The target is a macro domain-containing protein from Actinomycetota. The site was an exposed β-strand and the helices and loops on either side of it. The starting design, a 66-residue minibinder, paired its second strand with the target's strand and brought its two helices up alongside. All structures and binding outcomes described here were computed, and none was measured.

Target sequence: MKLRTVVGDLAGQPADAVVRVVPPPRRRRTPDDELGLLRAAGPQALAAFTELLALSHPAGLPAGQAVSTTAGTLPARWLLHVAAPQYDVRVDREHLLSAAYRSVLAVADALGARTLALTPIGMTQPYWPLDVATRVALTTLPNTPTRVREATLVVRTPAALDVVAAALAR

Starting binder: QSERMEQIAQLYEALKRAKEQGGNTFHFEDPNGRRIFIFAFPDKEQLEEQIEILRAYLEKYRRRRR

Each round mutated the reference, meaning the best design up to that point, and was judged against it.

Round 1 put tyrosine in place of the binder's Phe37, with essentially no predicted effect on binding. Either ring, projecting from the second strand, rested on the target's Leu52 and Thr69, and the added hydroxyl found no partner there. The starting design remained the reference.

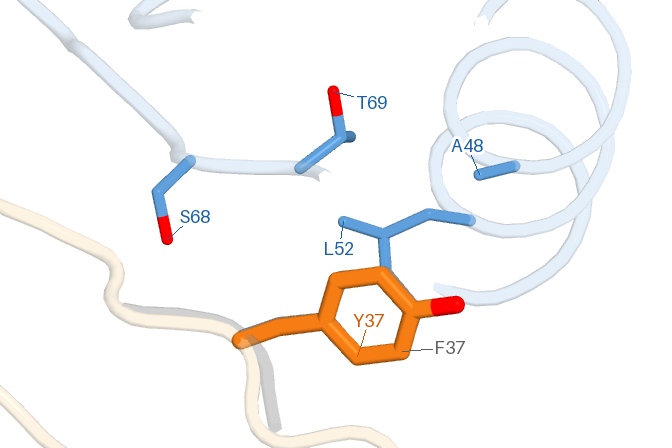
Tyrosine in place of Phe37 near target Ala48, Leu52 and Thr69, with the old side chain gray, the new one orange and target residues blue. The close-ups each come from a single predicted structure, whose polar contacts are dashed; the text counts only contacts that most of the models share.

With aspartate in place of Gln46 in round 2, predicted recognition deteriorated sharply, and the mutation was dropped. From the binder's second helix, glutamine had hydrogen-bonded to the target's Gln65 and Ala63 backbone. The variant could not be placed reliably, perhaps because aspartate is shorter and has no side-chain hydrogen to donate.

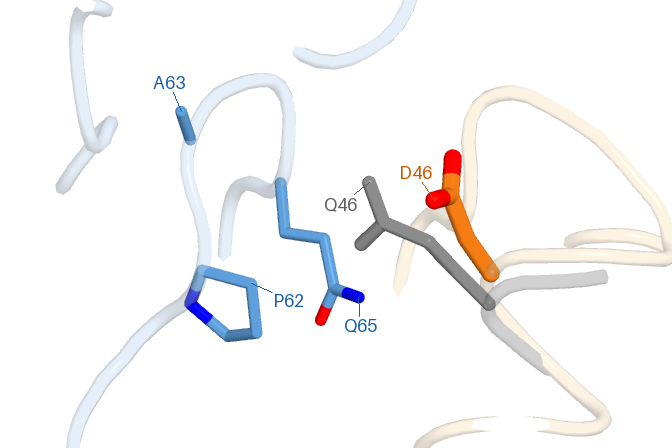
Aspartate in place of Gln46, with target Pro62, Ala63 and Gln65.

Introducing isoleucine in place of Ala40 in round 3 greatly lowered predicted binding and was not pursued. This second-strand alanine paired backbone to backbone with the target's Ala66 and lay against Ser103. No dependable complex emerged; a bulky, branched side chain probably pushed the strands apart.

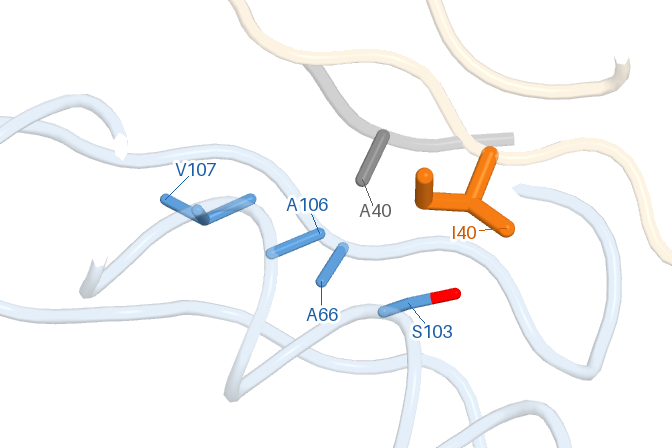
Isoleucine in place of Ala40, with target Ala66, Ser103 and Val107.

Round 4 tried leucine in place of Ile8, and what came of it was an improvement in predicted binding. Both residues met the target's Leu55 from the first helix. The binder's Leu11 now reached Leu55 too, and its Gln50 gained a hydrogen bond to the target's His57. Leucine suits helices well and may have let this one settle better. This design became the reference.

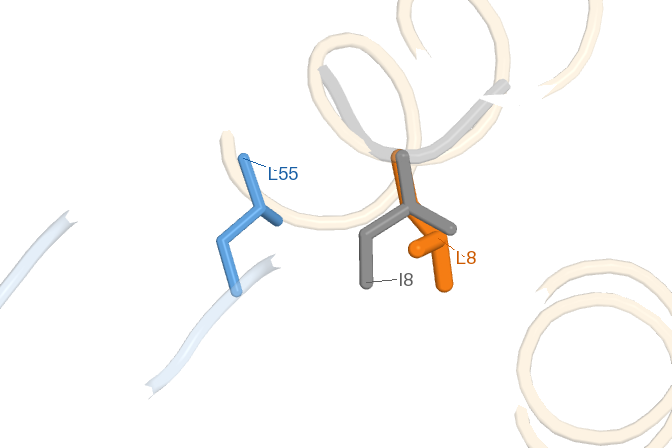
Leucine in place of Ile8, beside target Leu55.

Glutamate in place of Leu54, in round 5, was modelled as highly unfavorable and discarded. The leucine, on the second helix, had leaned on the target's Ser56. With the variant's position left uncertain, one plausible cost was burying a charge where a nonpolar side chain had been.

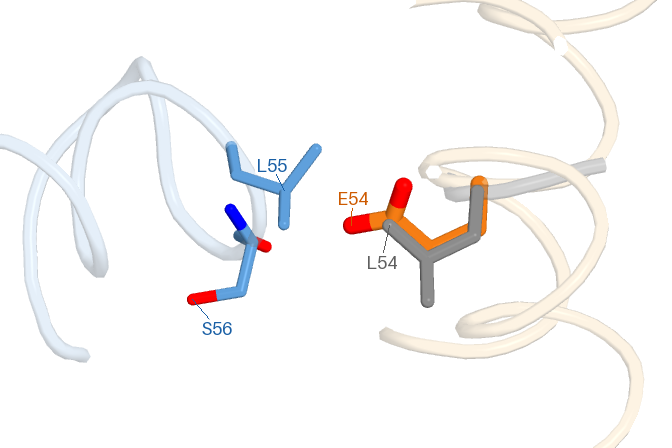
Glutamate in place of Leu54, with target Leu55 and Ser56.

When round 6 put lysine in place of Ile38 and phenylalanine in place of Tyr57, predicted recognition fell steeply, and neither was kept. The binder's Ile38 had paired with the target's Ser68 while covering Val107, Ala110 and Leu111, and its Tyr57 had rested on the target's Pro58. The variant had no trustworthy binding arrangement. A charge on that hydrophobic patch was the likelier culprit, although the mutations were not separated.

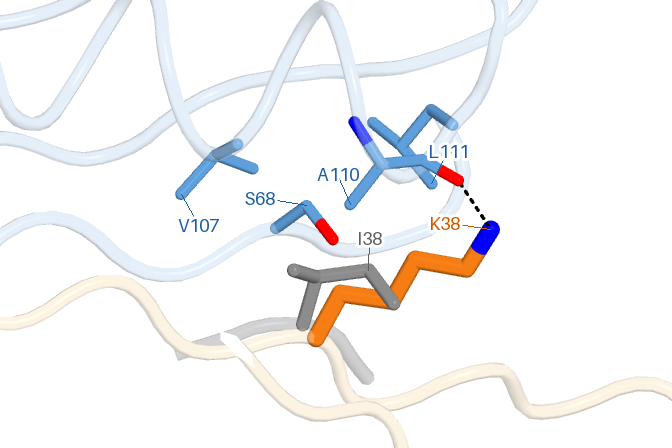
Lysine in place of Ile38, with target Ser68, Val107, Ala110 and Leu111.

Introducing isoleucine in place of Phe28 in round 7 lowered predicted binding, so phenylalanine stayed. Its ring had extended from the first strand to the target's Leu55, whereas isoleucine only grazed Leu52. The binder's Gln50 also lost its hydrogen bond to the target's His57, and its Leu54 left Ser56, suggesting that the ring helped seat the second helix.

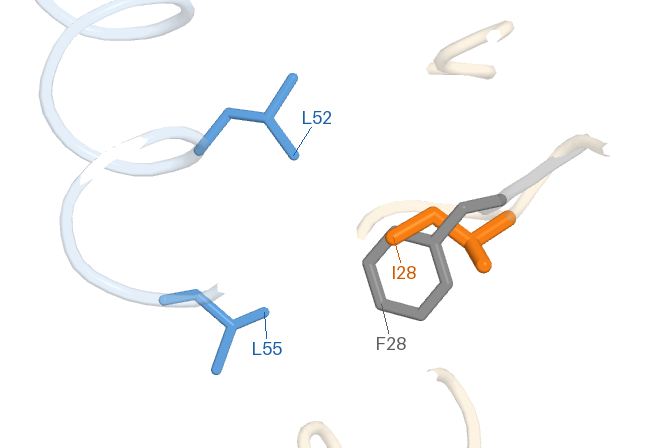
Isoleucine in place of Phe28, with target Leu52 and Leu55.

Round 8 combined serine in place of Gln7 with leucine in place of Tyr57, giving a gain in predicted binding and a new reference. These helical positions still touched the target's Leu55 and Pro58, respectively. Meanwhile the binder's Leu11 came away from the target's Leu55 and Ser56, and its Phe39 from Ser56. The contacts did not explain the gain, and neither mutation could be credited alone.

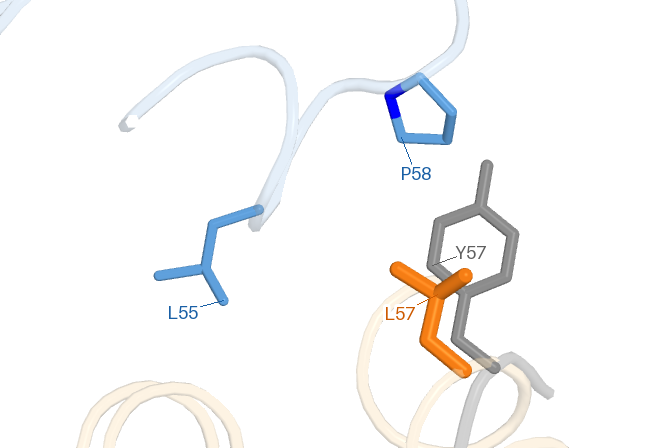
Leucine in place of Tyr57, with target Leu55 and Pro58.

Round 9 returned to tyrosine in place of Phe37, which was now predicted to be favorable and was carried forward. In this reference, phenylalanine touched the target's Ala48 as well as Leu52 and Thr69. Tyrosine kept those contacts, added Val67 and hydrogen-bonded to the Ala48 backbone, while the binder's Arg35 picked up the target's Ala47. The intervening mutations had apparently shifted the ring enough for a hydroxyl to be useful, so a neutral substitution can merit a second try.

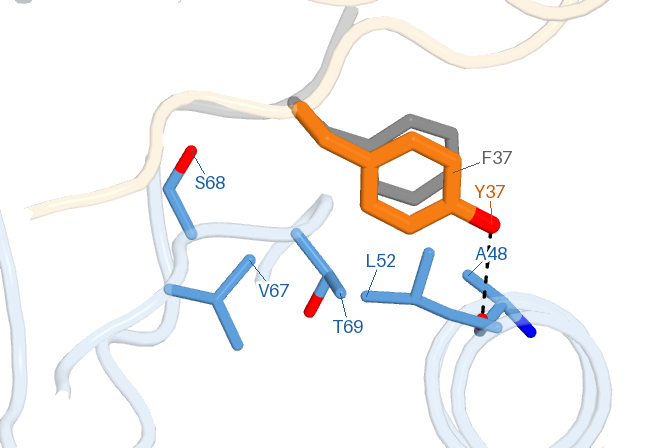
Tyrosine in place of Phe37, with target Ala48, Leu52, Val67 and Thr69.

With asparagine in place of both Pro42 and Leu54 in round 10, predicted recognition deteriorated severely, and the pair was dropped. The proline, in the loop after the second strand, had sat against the target's Gly64 and Leu96, and the leucine against Ser56. The complex could no longer be modelled with confidence. Lost loop rigidity or lost nonpolar contact could have been responsible, the latter echoing round 5.

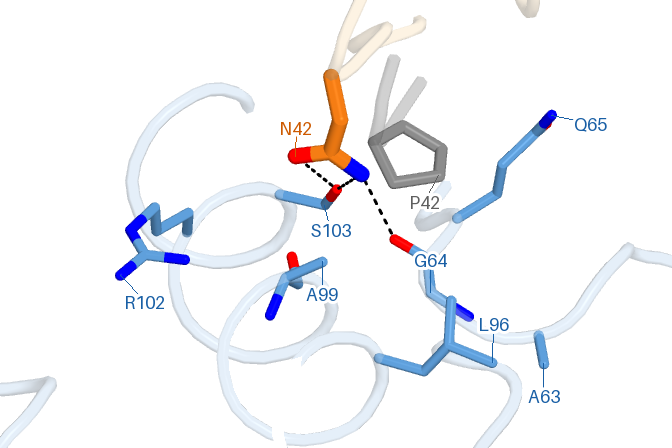
Asparagine in place of Pro42, with target Gly64, Gln65 and Leu96.

Introducing histidine in place of Arg35 in round 11 raised predicted binding and gave the next reference. From the loop before the second strand, arginine had formed a salt bridge with the target's Glu51 and touched Ala47 and Ala48. Histidine retained Ala48 and made a hydrogen bond to Glu51. The contacts alone showed no clear advantage, though a compact, less flexible donor may have fitted better.

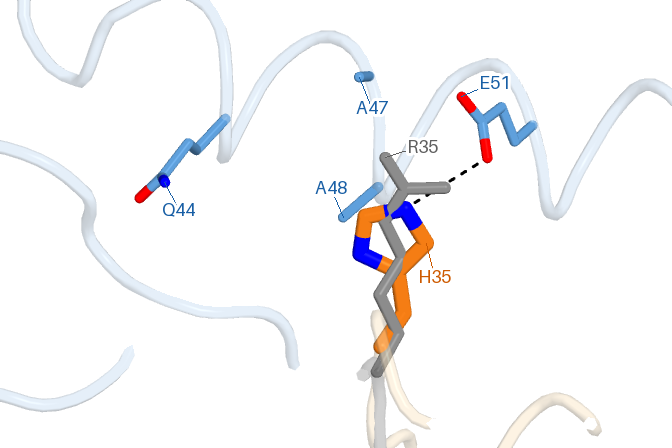
Histidine in place of Arg35, with target Ala47, Ala48 and Glu51.

Round 12 tried tyrosine in place of Phe41; the result was a decline in predicted binding, and the reference stood. Both rings lay on the target's Gln65 from the loop, but the binder's second helix suffered. Its Gln46 left the target's Pro62, its Ile53 left Pro58, and its Gln50 lost the hydrogen bond to His57. The hydroxyl may have nudged that helix aside.

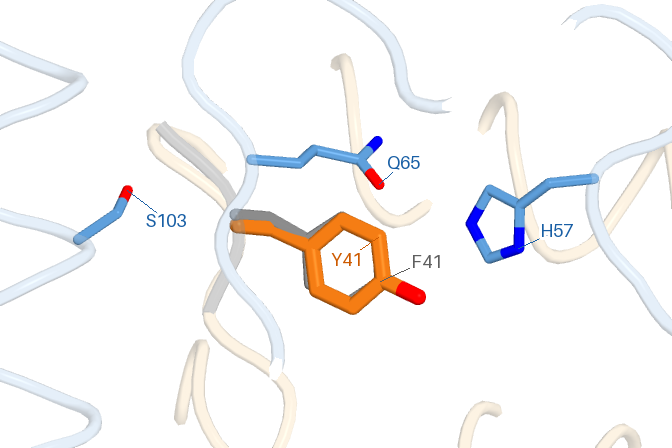
Tyrosine in place of Phe41, with target His57, Gln65 and Ser103.

Leucine in place of Ile36, in round 13, had little or no computed effect and was not retained. Either second-strand residue merely brushed the target's Ser68 and Thr69, so the change of shape probably had little to act on.

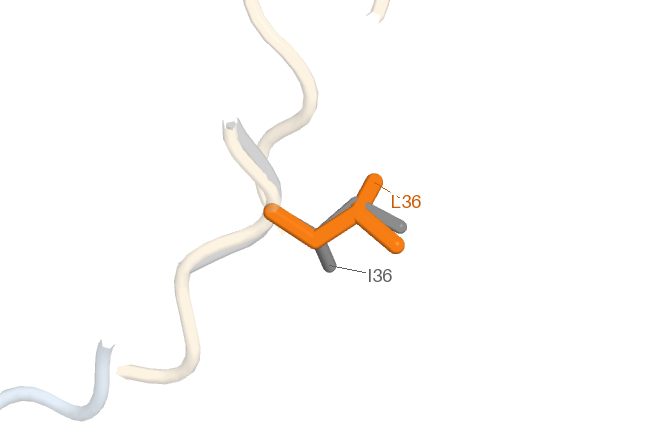
Leucine in place of Ile36, with no target residue near enough to be drawn.

When round 14 put valine in place of Ile38 and threonine in place of Gln50, predicted recognition weakened, and both were set aside. Valine preserved the strand pairing with the target's Ser68 and the contacts with Val107 and Leu111, but fell short of Ala110. Threonine only skimmed the target's Gln65, giving up glutamine's hydrogen bonds to His57 and the Ser56 backbone. The binder's Ile53 also left the target's Pro58. Either shortened side chain could have contributed.

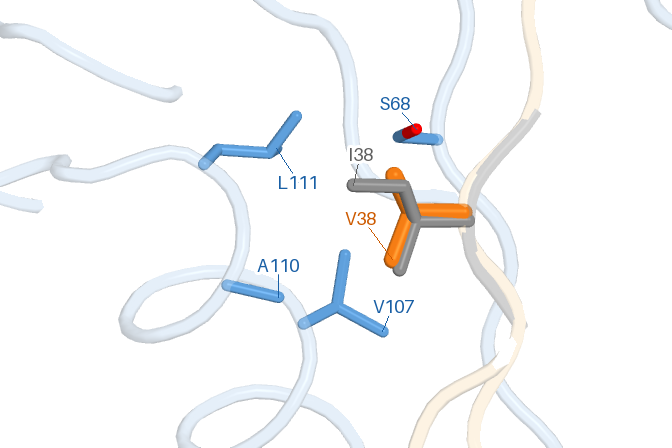
Valine in place of Ile38, with target Ser68, Val107, Ala110 and Leu111.

Introducing threonine in place of Ile53 in round 15 left predicted binding about intact, and the reference was unchanged. Both residues touched the target's Pro58 from the second helix, a contact that seemingly did not require a large hydrophobic group.

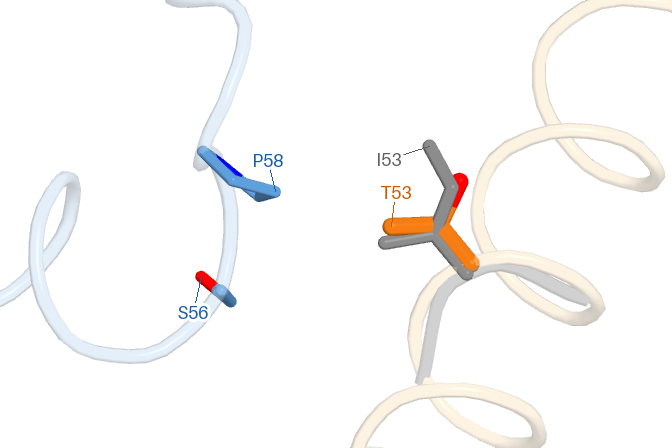
Threonine in place of Ile53, with target Ser56 and Pro58.

Round 16 revisited aspartate in place of Gln46 and brought a large decline in predicted binding, so glutamine was retained. It had touched the target's Pro62 and hydrogen-bonded to Gln65 and the Ala63 backbone, while aspartate scarcely reached Gln65. The binder's Ile53 lost the target's Pro58, and new contacts from its Leu57 to Pro58 and its Pro42 to Gln65 evidently did not compensate. Both attempts pointed to a need for glutamine's reach and hydrogen-bond donor.

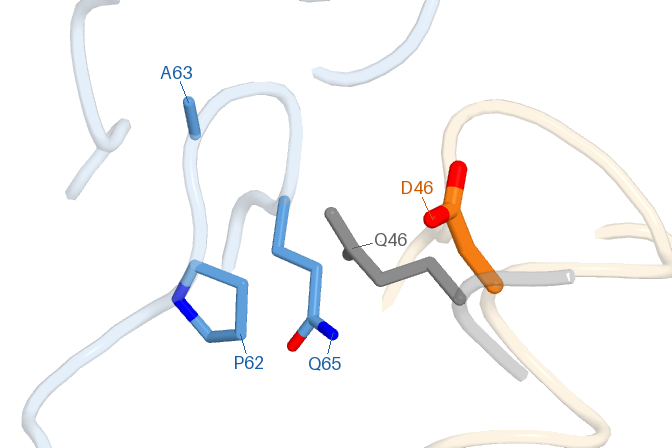
Aspartate in place of Gln46, with target Pro62, Ala63 and Gln65.

The best design overall came from round 11, carrying Ser7, Leu8, His35, Tyr37 and Leu57. Its interface was modelled with confidence, and its predicted binding was far better than that of the starting design.

Final binder: QSERMESLAQLYEALKRAKEQGGNTFHFEDPNGRHIYIFAFPDKEQLEEQIEILRALLEKYRRRRR

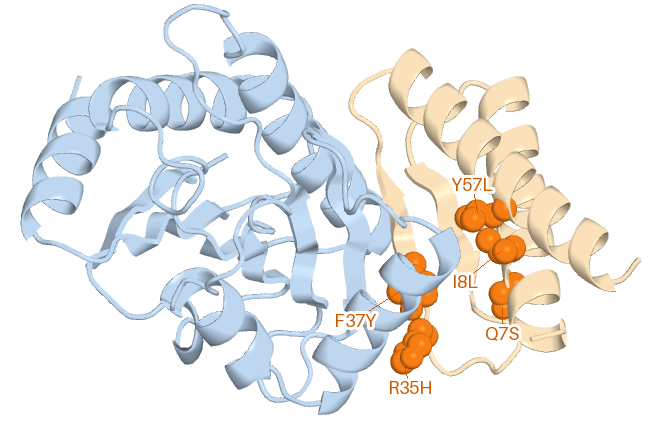
The whole final complex, with the target pale blue, the binder pale orange and side chains that differ from the start as orange spheres.

The predictions favored a binder whose second strand paired with the target's Ala66 and Ser68, with a small residue at binder position 40 and isoleucine at 38 covering the target's Val107, Ala110 and Leu111. Around the target's Leu55 they preferred the binder's Leu8 and the aromatic ring of Phe28. Along the same target helix, they favored tyrosine at binder position 37, provided it could reach the Ala48 backbone, and histidine at 35 facing Glu51. On the binder's second helix, they favored long, neutral hydrogen-bonding side chains, Gln46 and probably Gln50, together with nonpolar Leu54.

Binder positions 36 and 53 tolerated the substitutions tried. The predictions argued against bulk at 40, aspartate at 46, glutamate at 54, tyrosine at 41 and isoleucine at 28. Lysine or valine at 38, asparagine at 42 or 54 and threonine at 50 were also suspect, though each was tested only alongside another mutation.